A minibinder against a Pseudomonas phage tail assembly chaperone

The binder covers a mostly helical face of its target, a Pseudomonas phage tail assembly chaperone (TAC) family protein, and reaches over to a pair of strands and their connecting loop. It has 71 residues in three helices. Every structure and every effect on binding described here comes from computation, not experiment.

Target: MELNIKSLDAAGAFVGLPVKKDIEWFSGGKKQKATVYIRLDSFQEMNRRWEDQGRGVDVFASRIAHGTCKKDGSPVFTVEDVLGTGATGRGPLCAQLTLALLDALNEVNGIKQDEAEKK

Starting binder: SSEEERRRFYRERLRRVLRGFRQSGPDNAEFLESLIRAVKAEGDTEEARVQVEILESLLRAVKRERARRAQ

The two are predicted to dock like this:
Amino acid sequence: MELNIKSLDAAGAFVGLPVKKDIEWFSGGKKQKATVYIRLDSFQEMNRRWEDQGRGVDVFASRIAHGTCKKDGSPVFTVEDVLGTGATGRGPLCAQLTLALLDALNEVNGIKQDEAEKK
Amino acid sequence: SSEEERRRFYRERLRRVLRGFRQSGPDNAEFLESLIRAVKAEGDTEEARVQVEILESLLRAVKRERARRAQ
Repeated sequence: MELNIKSLDAAGAFVGLPVKKDIEWFSGGKKQKATVYIRLDSFQEMNRRWEDQGRGVDVFASRIAHGTCKKDGSPVFTVEDVLGTGATGRGPLCAQLTLALLDALNEVNGIKQDEAEKK
Repeated sequence: SSEEERRRFYRERLRRVLRGFRQSGPDNAEFLESLIRAVKAEGDTEEARVQVEILESLLRAVKRERARRAQ
């Protein structure tokens, strides 16, 4: 293969597009549903989490903020949105939605390793 | 009932999340402790009390397992 963008793209050398996930959680006794896109792990995404960890940012908030996006790839959350530490006066993301997002992140990025180890 | 469905849903979700963390994530006890604090801060509702009850039960099990593995 000649080393260029076209041949590398055809060979799958670039990390794939975000994976669509439909998530569910309960709030106020009612089932809530949303669609979120999960970024596939890459050196860039892992590096962002590592930098946040080095600054003492909550590992789960960093994972959610950097690992989730809209269909067009734009962010859904900042780290501040997840923690409720921004200037908006909103509290943190509720626990049920936090778990739903972590579950989805694990399913997309953690499950490939887990499924290889499961019977 | 719908309440039983929500409890089962929550418990199963927790088990999946914790299982993923055991292989590549942070300490499960620290995660559960943080989550308990977050749920309590959301309010003192029946739903929150049920969640804390489930979380505290799981936290005790995690701590017992870690104690056994340290032997």

Each mutant is made from the current lead, initially the starting binder, and compared with it. Substituted residues always belong to the binder.

1. This mutant combines Arg13→Met, Ser24→Glu and Glu47→Trp. Arg13 salt-bridges to target Asp103, hydrogen-bonds to the target's Glu24 backbone and lies against its Leu99 and Ala100. Ser24 has no steady partner, and Glu47 grazes the target's strand loop. The trio is predicted to leave the binder holding much less tightly. No reliable pose emerges, so no one substitution can be blamed.

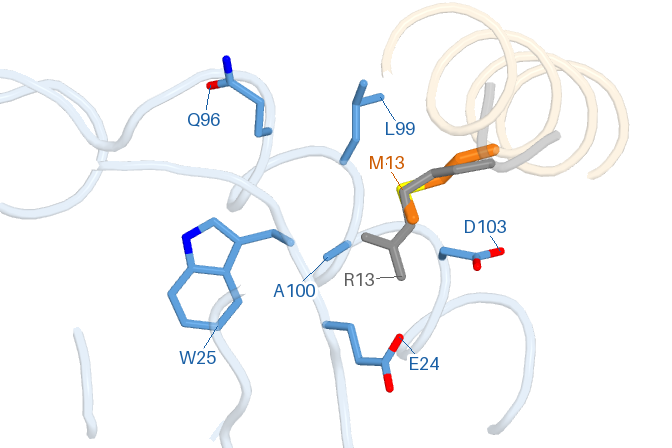
Arg13→Met near target Leu99, Ala100 and Asp103, with the old side chain gray, the new one orange and target residues blue. Each close-up shows one of several predicted models, with close polar atoms joined by dashes; the description keeps to bonds found in a majority of the models.

2. Arg13→Met now comes with Arg22→Lys and Ala38→Gln, at two positions lacking steady target contacts. Applied to the current lead, the set favors predicted binding. Met13 rests on target Leu99, Ala100 and Asp103, Lys22 stays free, and Gln38 meets target Ala95 and hydrogen-bonds to the Leu93 backbone. Nonpolar packing and the added bond may outweigh the lost salt bridge. All three are kept.

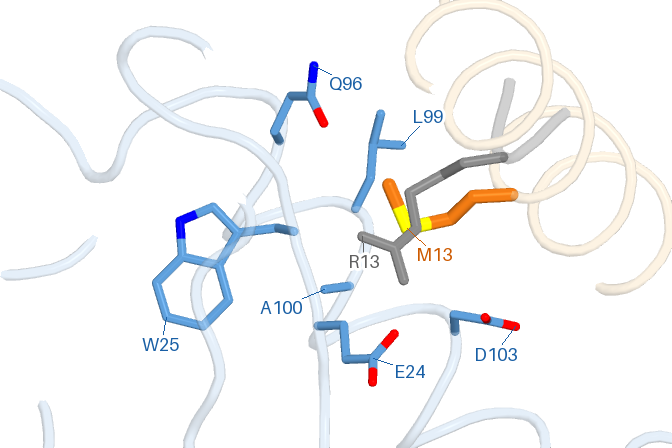
Arg13→Met beside target Glu24, Leu99, Ala100 and Asp103.

3. Next come Arg6→Phe, Tyr10→Ser and Gly25→Phe. Arg6 lies on target Phe26 and Gly29, Tyr10 on target Gln96 and Leu99, and Gly25 brushes target Trp50. Here computed binding suffers badly, with no dependable pose. Losing the tyrosine's packing or the glycine's backbone freedom could each contribute.

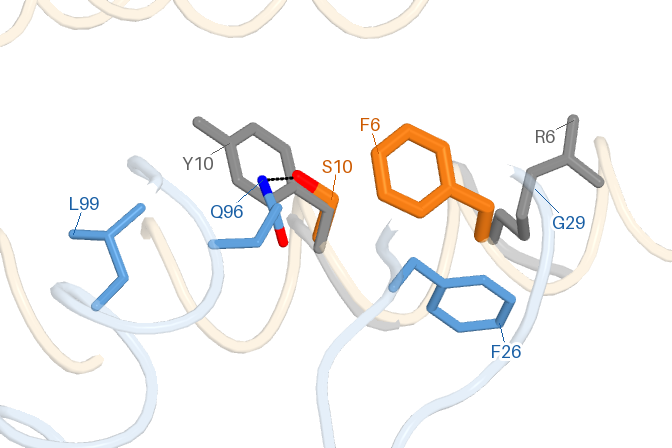
Arg6→Phe and Tyr10→Ser with target Phe26, Gly29, Gln96 and Leu99.

4. Glu47→Ala removes a side chain that, in the current lead, hydrogen-bonds to the backbone of target Gly28 and Gly29. The modelled binder holds far less tightly and cannot be placed with confidence. Alanine is presumably too short to engage this loop.

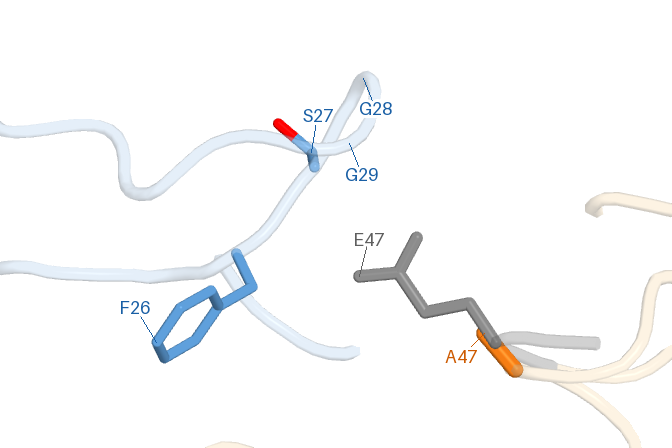
Glu47→Ala beside the target loop from Phe26 to Gly29.

5. Tyr10→Asn replaces the ring lying on target Gln96 and Leu99. The substitution strongly disfavors predicted binding. Asn10 only skims target Phe26 and Gln96, suggesting that a small polar group cannot cover the leucine as a ring does.

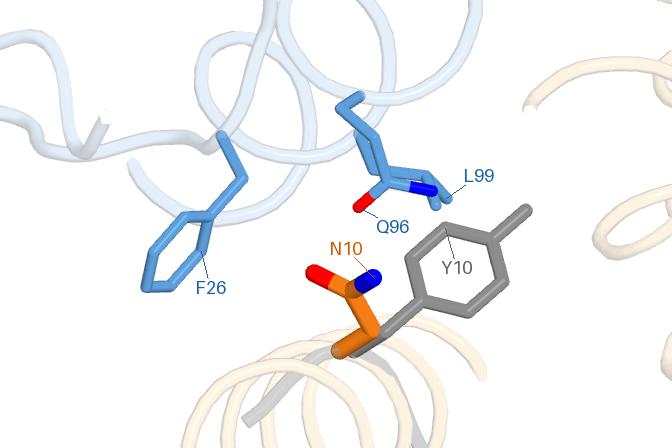
Tyr10→Asn with target Phe26, Gln96 and Leu99.

6. Leu14→Phe, Phe21→Leu and Ser34→Ala change residues that respectively meet target Leu99, rest on Phe60 and graze Val57. For this combination, computed binding falls steeply and the pose is uncertain. Crowding at 14 and lost aromatic surface at 21 are both plausible causes.

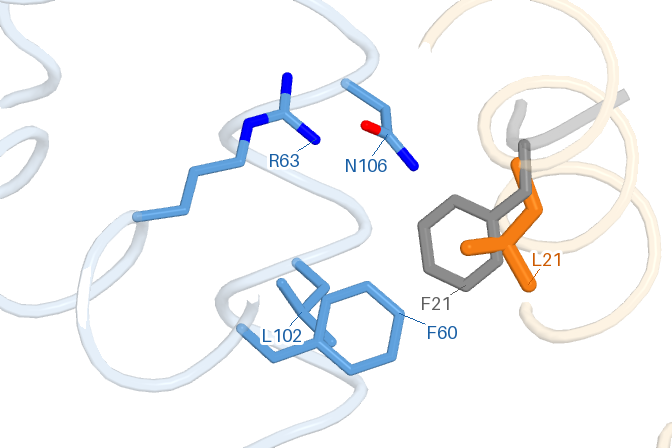
Phe21→Leu near target Phe60, Leu102 and Asn106.

7. Ser24→Glu is paired with Pro26→Ile. The serine scarcely reaches target Asn47, while the proline sits on target Phe60. The pair is expected to make the binder hold more tightly. Binder Glu24 forms a salt bridge with target Arg63, and Ile26 keeps the Phe60 contact. The charge pair is an appealing explanation, though isoleucine may also help. Both carry forward.

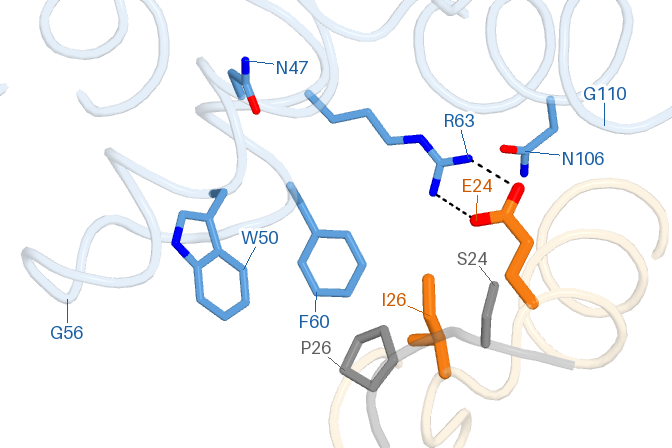
Ser24→Glu and Pro26→Ile near target Asn47, Phe60 and Arg63.

8. Tyr10→Asn is joined by Glu42→Ile. Tyr10 covers target Gln96 and Leu99, and Glu42 lies against target Cys94 and hydrogen-bonds to the Ala95 backbone. Together they heavily disfavor modelled binding. Asn10 keeps only Gln96, Ile42 just grazes target Pro92 and Cys94, and binder Gln38 loses its hydrogen bond. Since Asn10 was costly alone, the isoleucine's share is unclear.

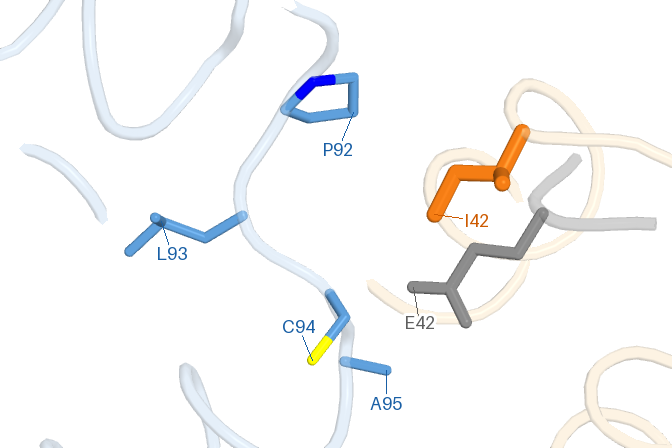
Glu42→Ile beside target Pro92, Cys94 and Ala95.

9. Arg16→Gln and Glu24→Ala replace the salt-bridge partners of target Asp103 and Arg63, while Leu35→Phe alters a residue on target Ala95 and Leu99. Predicted binding suffers severely. Both bridges vanish, and Phe35 merely retains the leucine's partners. The missing charge pairs are likely contributors, although binder Arg6, Met13 and Gln51 also lose contacts.

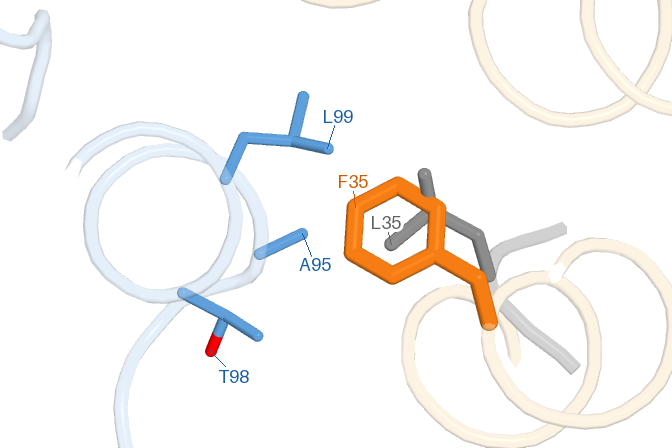
Leu35→Phe with target Ala95, Thr98 and Leu99.

10. Val17→Ile adds one carbon to a side chain nestled against target Leu99, Leu102 and Asp103. The binder is predicted to hold more tightly. Its partners are unchanged, so the contacts alone do not explain this, but isoleucine may fill the space more snugly. It joins the current lead.

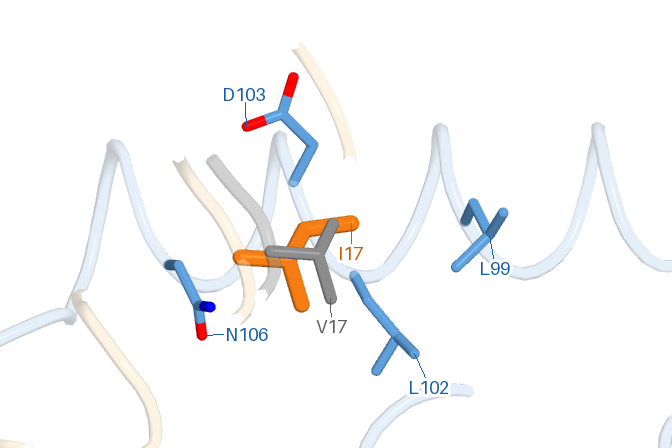
Val17→Ile among target Leu99, Leu102, Asp103 and Asn106.

11. This mutant carries Arg16→Glu, Gly20→Tyr and Phe31→Tyr. Arg16 pairs with target Asp103, Gly20 lightly touches target Gln113, and Phe31 sits among target Phe60, Leu99 and Leu102. The set sharply disfavors computed binding, leaving no trustworthy pose. Glutamate could repel Asp103, and a hydroxyl at 31 may suit its nonpolar surroundings poorly.

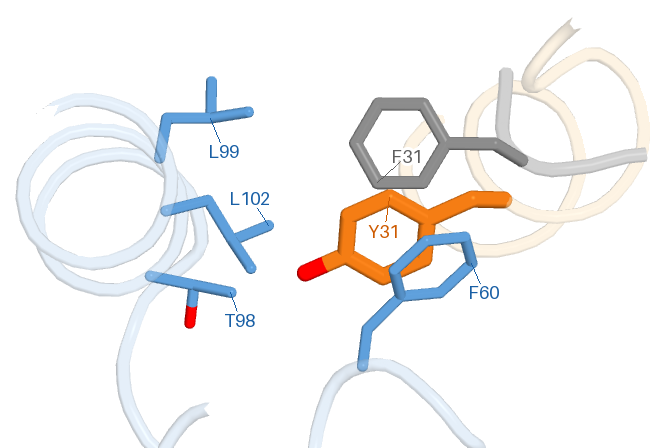
Phe31→Tyr, laid onto the earlier design's pose, with target Phe60, Leu99 and Leu102.

12. Phe31→Leu alone replaces the ring spanning target Phe60, Leu99 and Leu102. In this case modelled binding weakens greatly. Leu31 reaches only Phe60, and contacts shift elsewhere, with binder Tyr10 leaving target Leu99 and binder Ile26 leaving Phe60. Hydrophobicity alone seems insufficient without the ring's breadth.

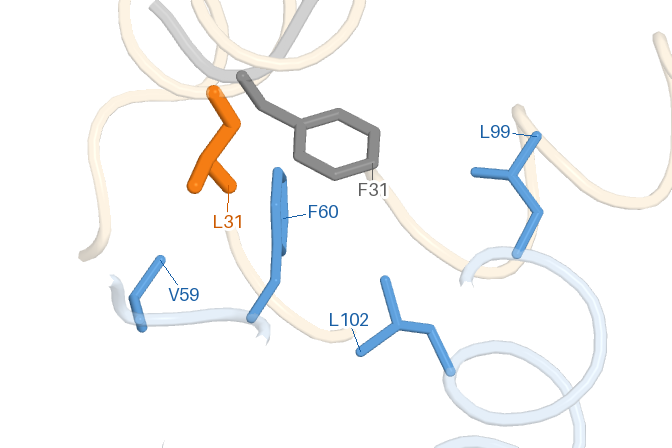
Phe31→Leu with target Val59, Phe60, Leu99 and Leu102.

13. Ser34→Lys, Leu35→Val and Glu47→Trp come together. Ser34 has no steady partner, Leu35 meets target Ala95 and Leu99, and Glu47 now only brushes the strand loop and target Gln96. The mutant is expected to bind more tightly. Lys34 salt-bridges to target Asp58, Val35 keeps Leu99, Trp47 lies on target Phe26 and Gly28, and binder Gln51 gains a hydrogen bond to target Gln96. Any of these may help, and all three substitutions stay. Every substitution in the first mutant has now appeared in a predicted improvement, so context evidently matters.

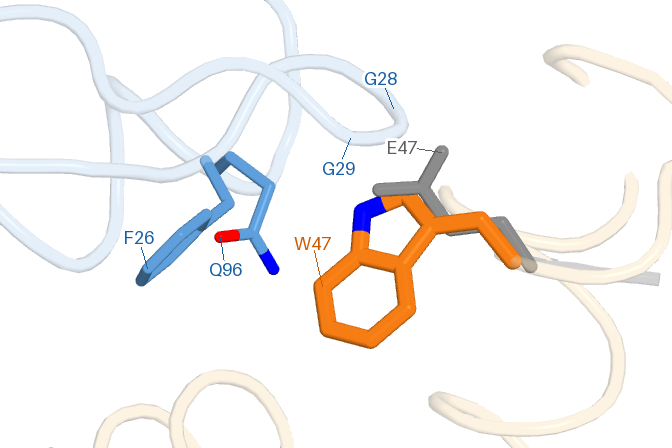
Glu47→Trp beside target Phe26, Gly28, Gly29 and Gln96.

14. Phe21→Tyr accompanies Gln51→Leu. Phe21 contacts target Phe60, Leu102 and Asn106, and Gln51 both touches and hydrogen-bonds to target Gln96. Applied to the current lead, the pair disfavors predicted binding. Tyr21 loses Leu102, Leu51 cannot make the hydrogen bond, and binder Tyr10 moves from target Leu99 to Phe26. Any of these losses might account for the drop.

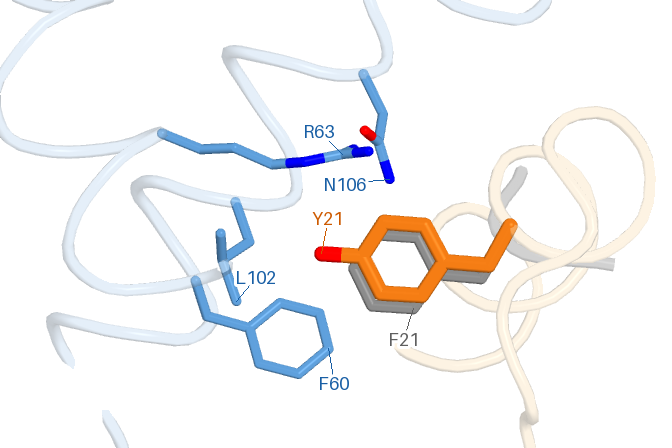
Phe21→Tyr near target Phe60, Leu102 and Asn106.

15. Phe9→Arg, Met13→His and Trp47→Arg follow. Phe9 lies on target Glu24 and Phe26, Met13 on target Leu99, Ala100 and Asp103, and Trp47 on target Phe26 and Gly28. Computed binding deteriorates drastically, and no convincing pose remains. Replacing both rings around Phe26 with charged groups may strip away too much packing, though histidine could contribute too.

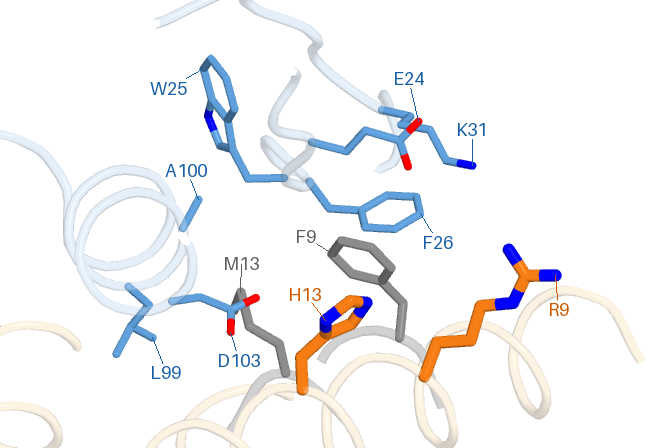
Met13→His and Phe9→Arg, laid onto the earlier design's pose, near target Glu24, Phe26, Leu99 and Asp103.

16. Asn28→Leu alters a second-helix residue with no steady target contact. The modelled binder holds about as tightly as before. Leucine finds no partner either, which probably explains the indifference, and it is not kept.

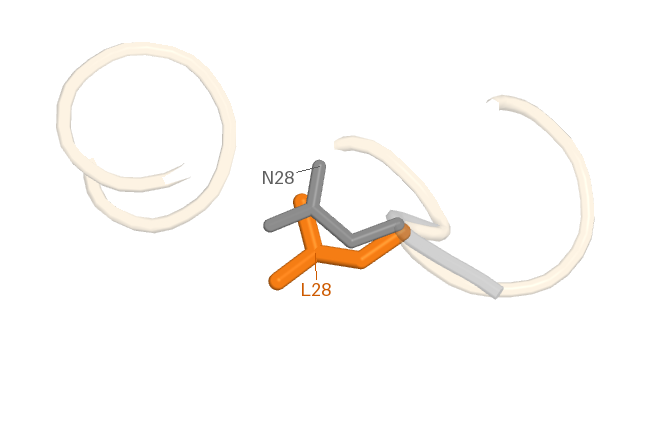
Asn28→Leu, with no target residue close enough to draw.

17. Gln51→Glu changes the hydrogen-bonding partner of target Gln96, and Glu65→Asp a residue without steady contacts. The pair is essentially neutral for predicted binding. Glu51 preserves the bond and the packing, as its similar shape would suggest, while Asp65 stays free and binder Trp47 slips off target Phe26. Neither substitution is adopted.

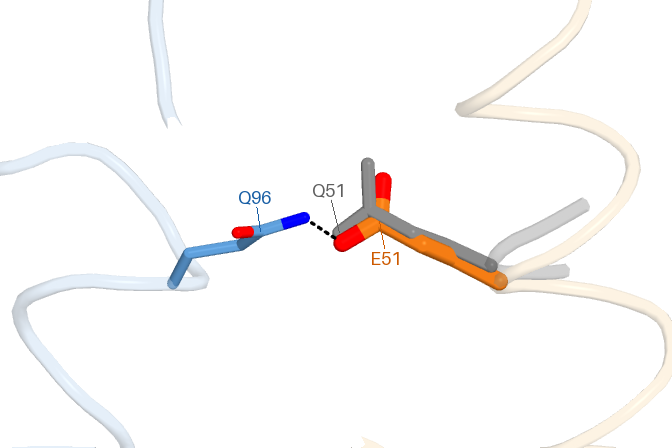
Gln51→Glu beside target Gln96.

The best design is mutant 13, which gathers the substitutions of mutants 2, 7, 10 and 13. Its interface is modelled with confidence, and it is predicted to bind far better than the starting binder.

Final binder: SSEEERRRFYREMLRRILRGFKQEGIDNAEFLEKVIRQVKAEGDTEWARVQVEILESLLRAVKRERARRAQ

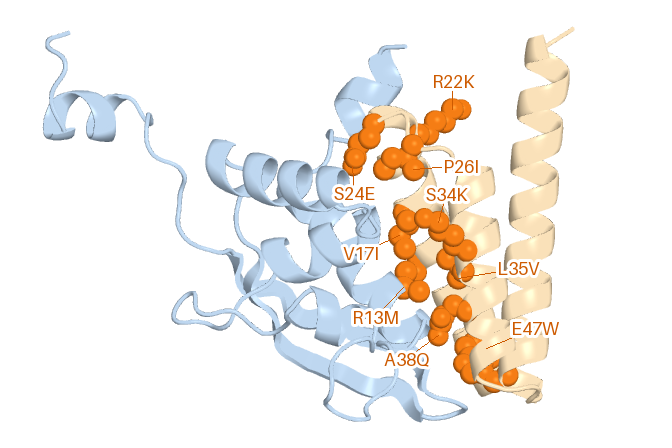
The final complex, with the target pale blue, the binder pale orange and side chains that differ from the start as orange spheres.

The predictions favor a well-filled hydrophobic center over target Phe60, Leu99 and Leu102. Single substitutions support binder Phe31, Tyr10 and Ile17, with Met13, Leu14, Phe21, Ile26 and Val35 completing the cover. At the strand loop, binder position 47 appears to need a side chain that reaches the target, and Trp47 joins Phe9 and Arg6 around target Phe26.

Around this center, the models favor complementary charges, though these were only changed in combinations: binder Arg16 opposite target Asp103, Glu24 opposite Arg63, and Lys34 opposite Asp58. Binder Gln38 and Glu42 meet the target around Ala95, and glutamine or glutamate at 51 can hydrogen-bond to target Gln96. The clearest things to avoid are shrinking the rings at 10 and 31 and truncating position 47. Removing the salt bridges or putting charges in place of the rings on target Phe26 also looks unfavorable.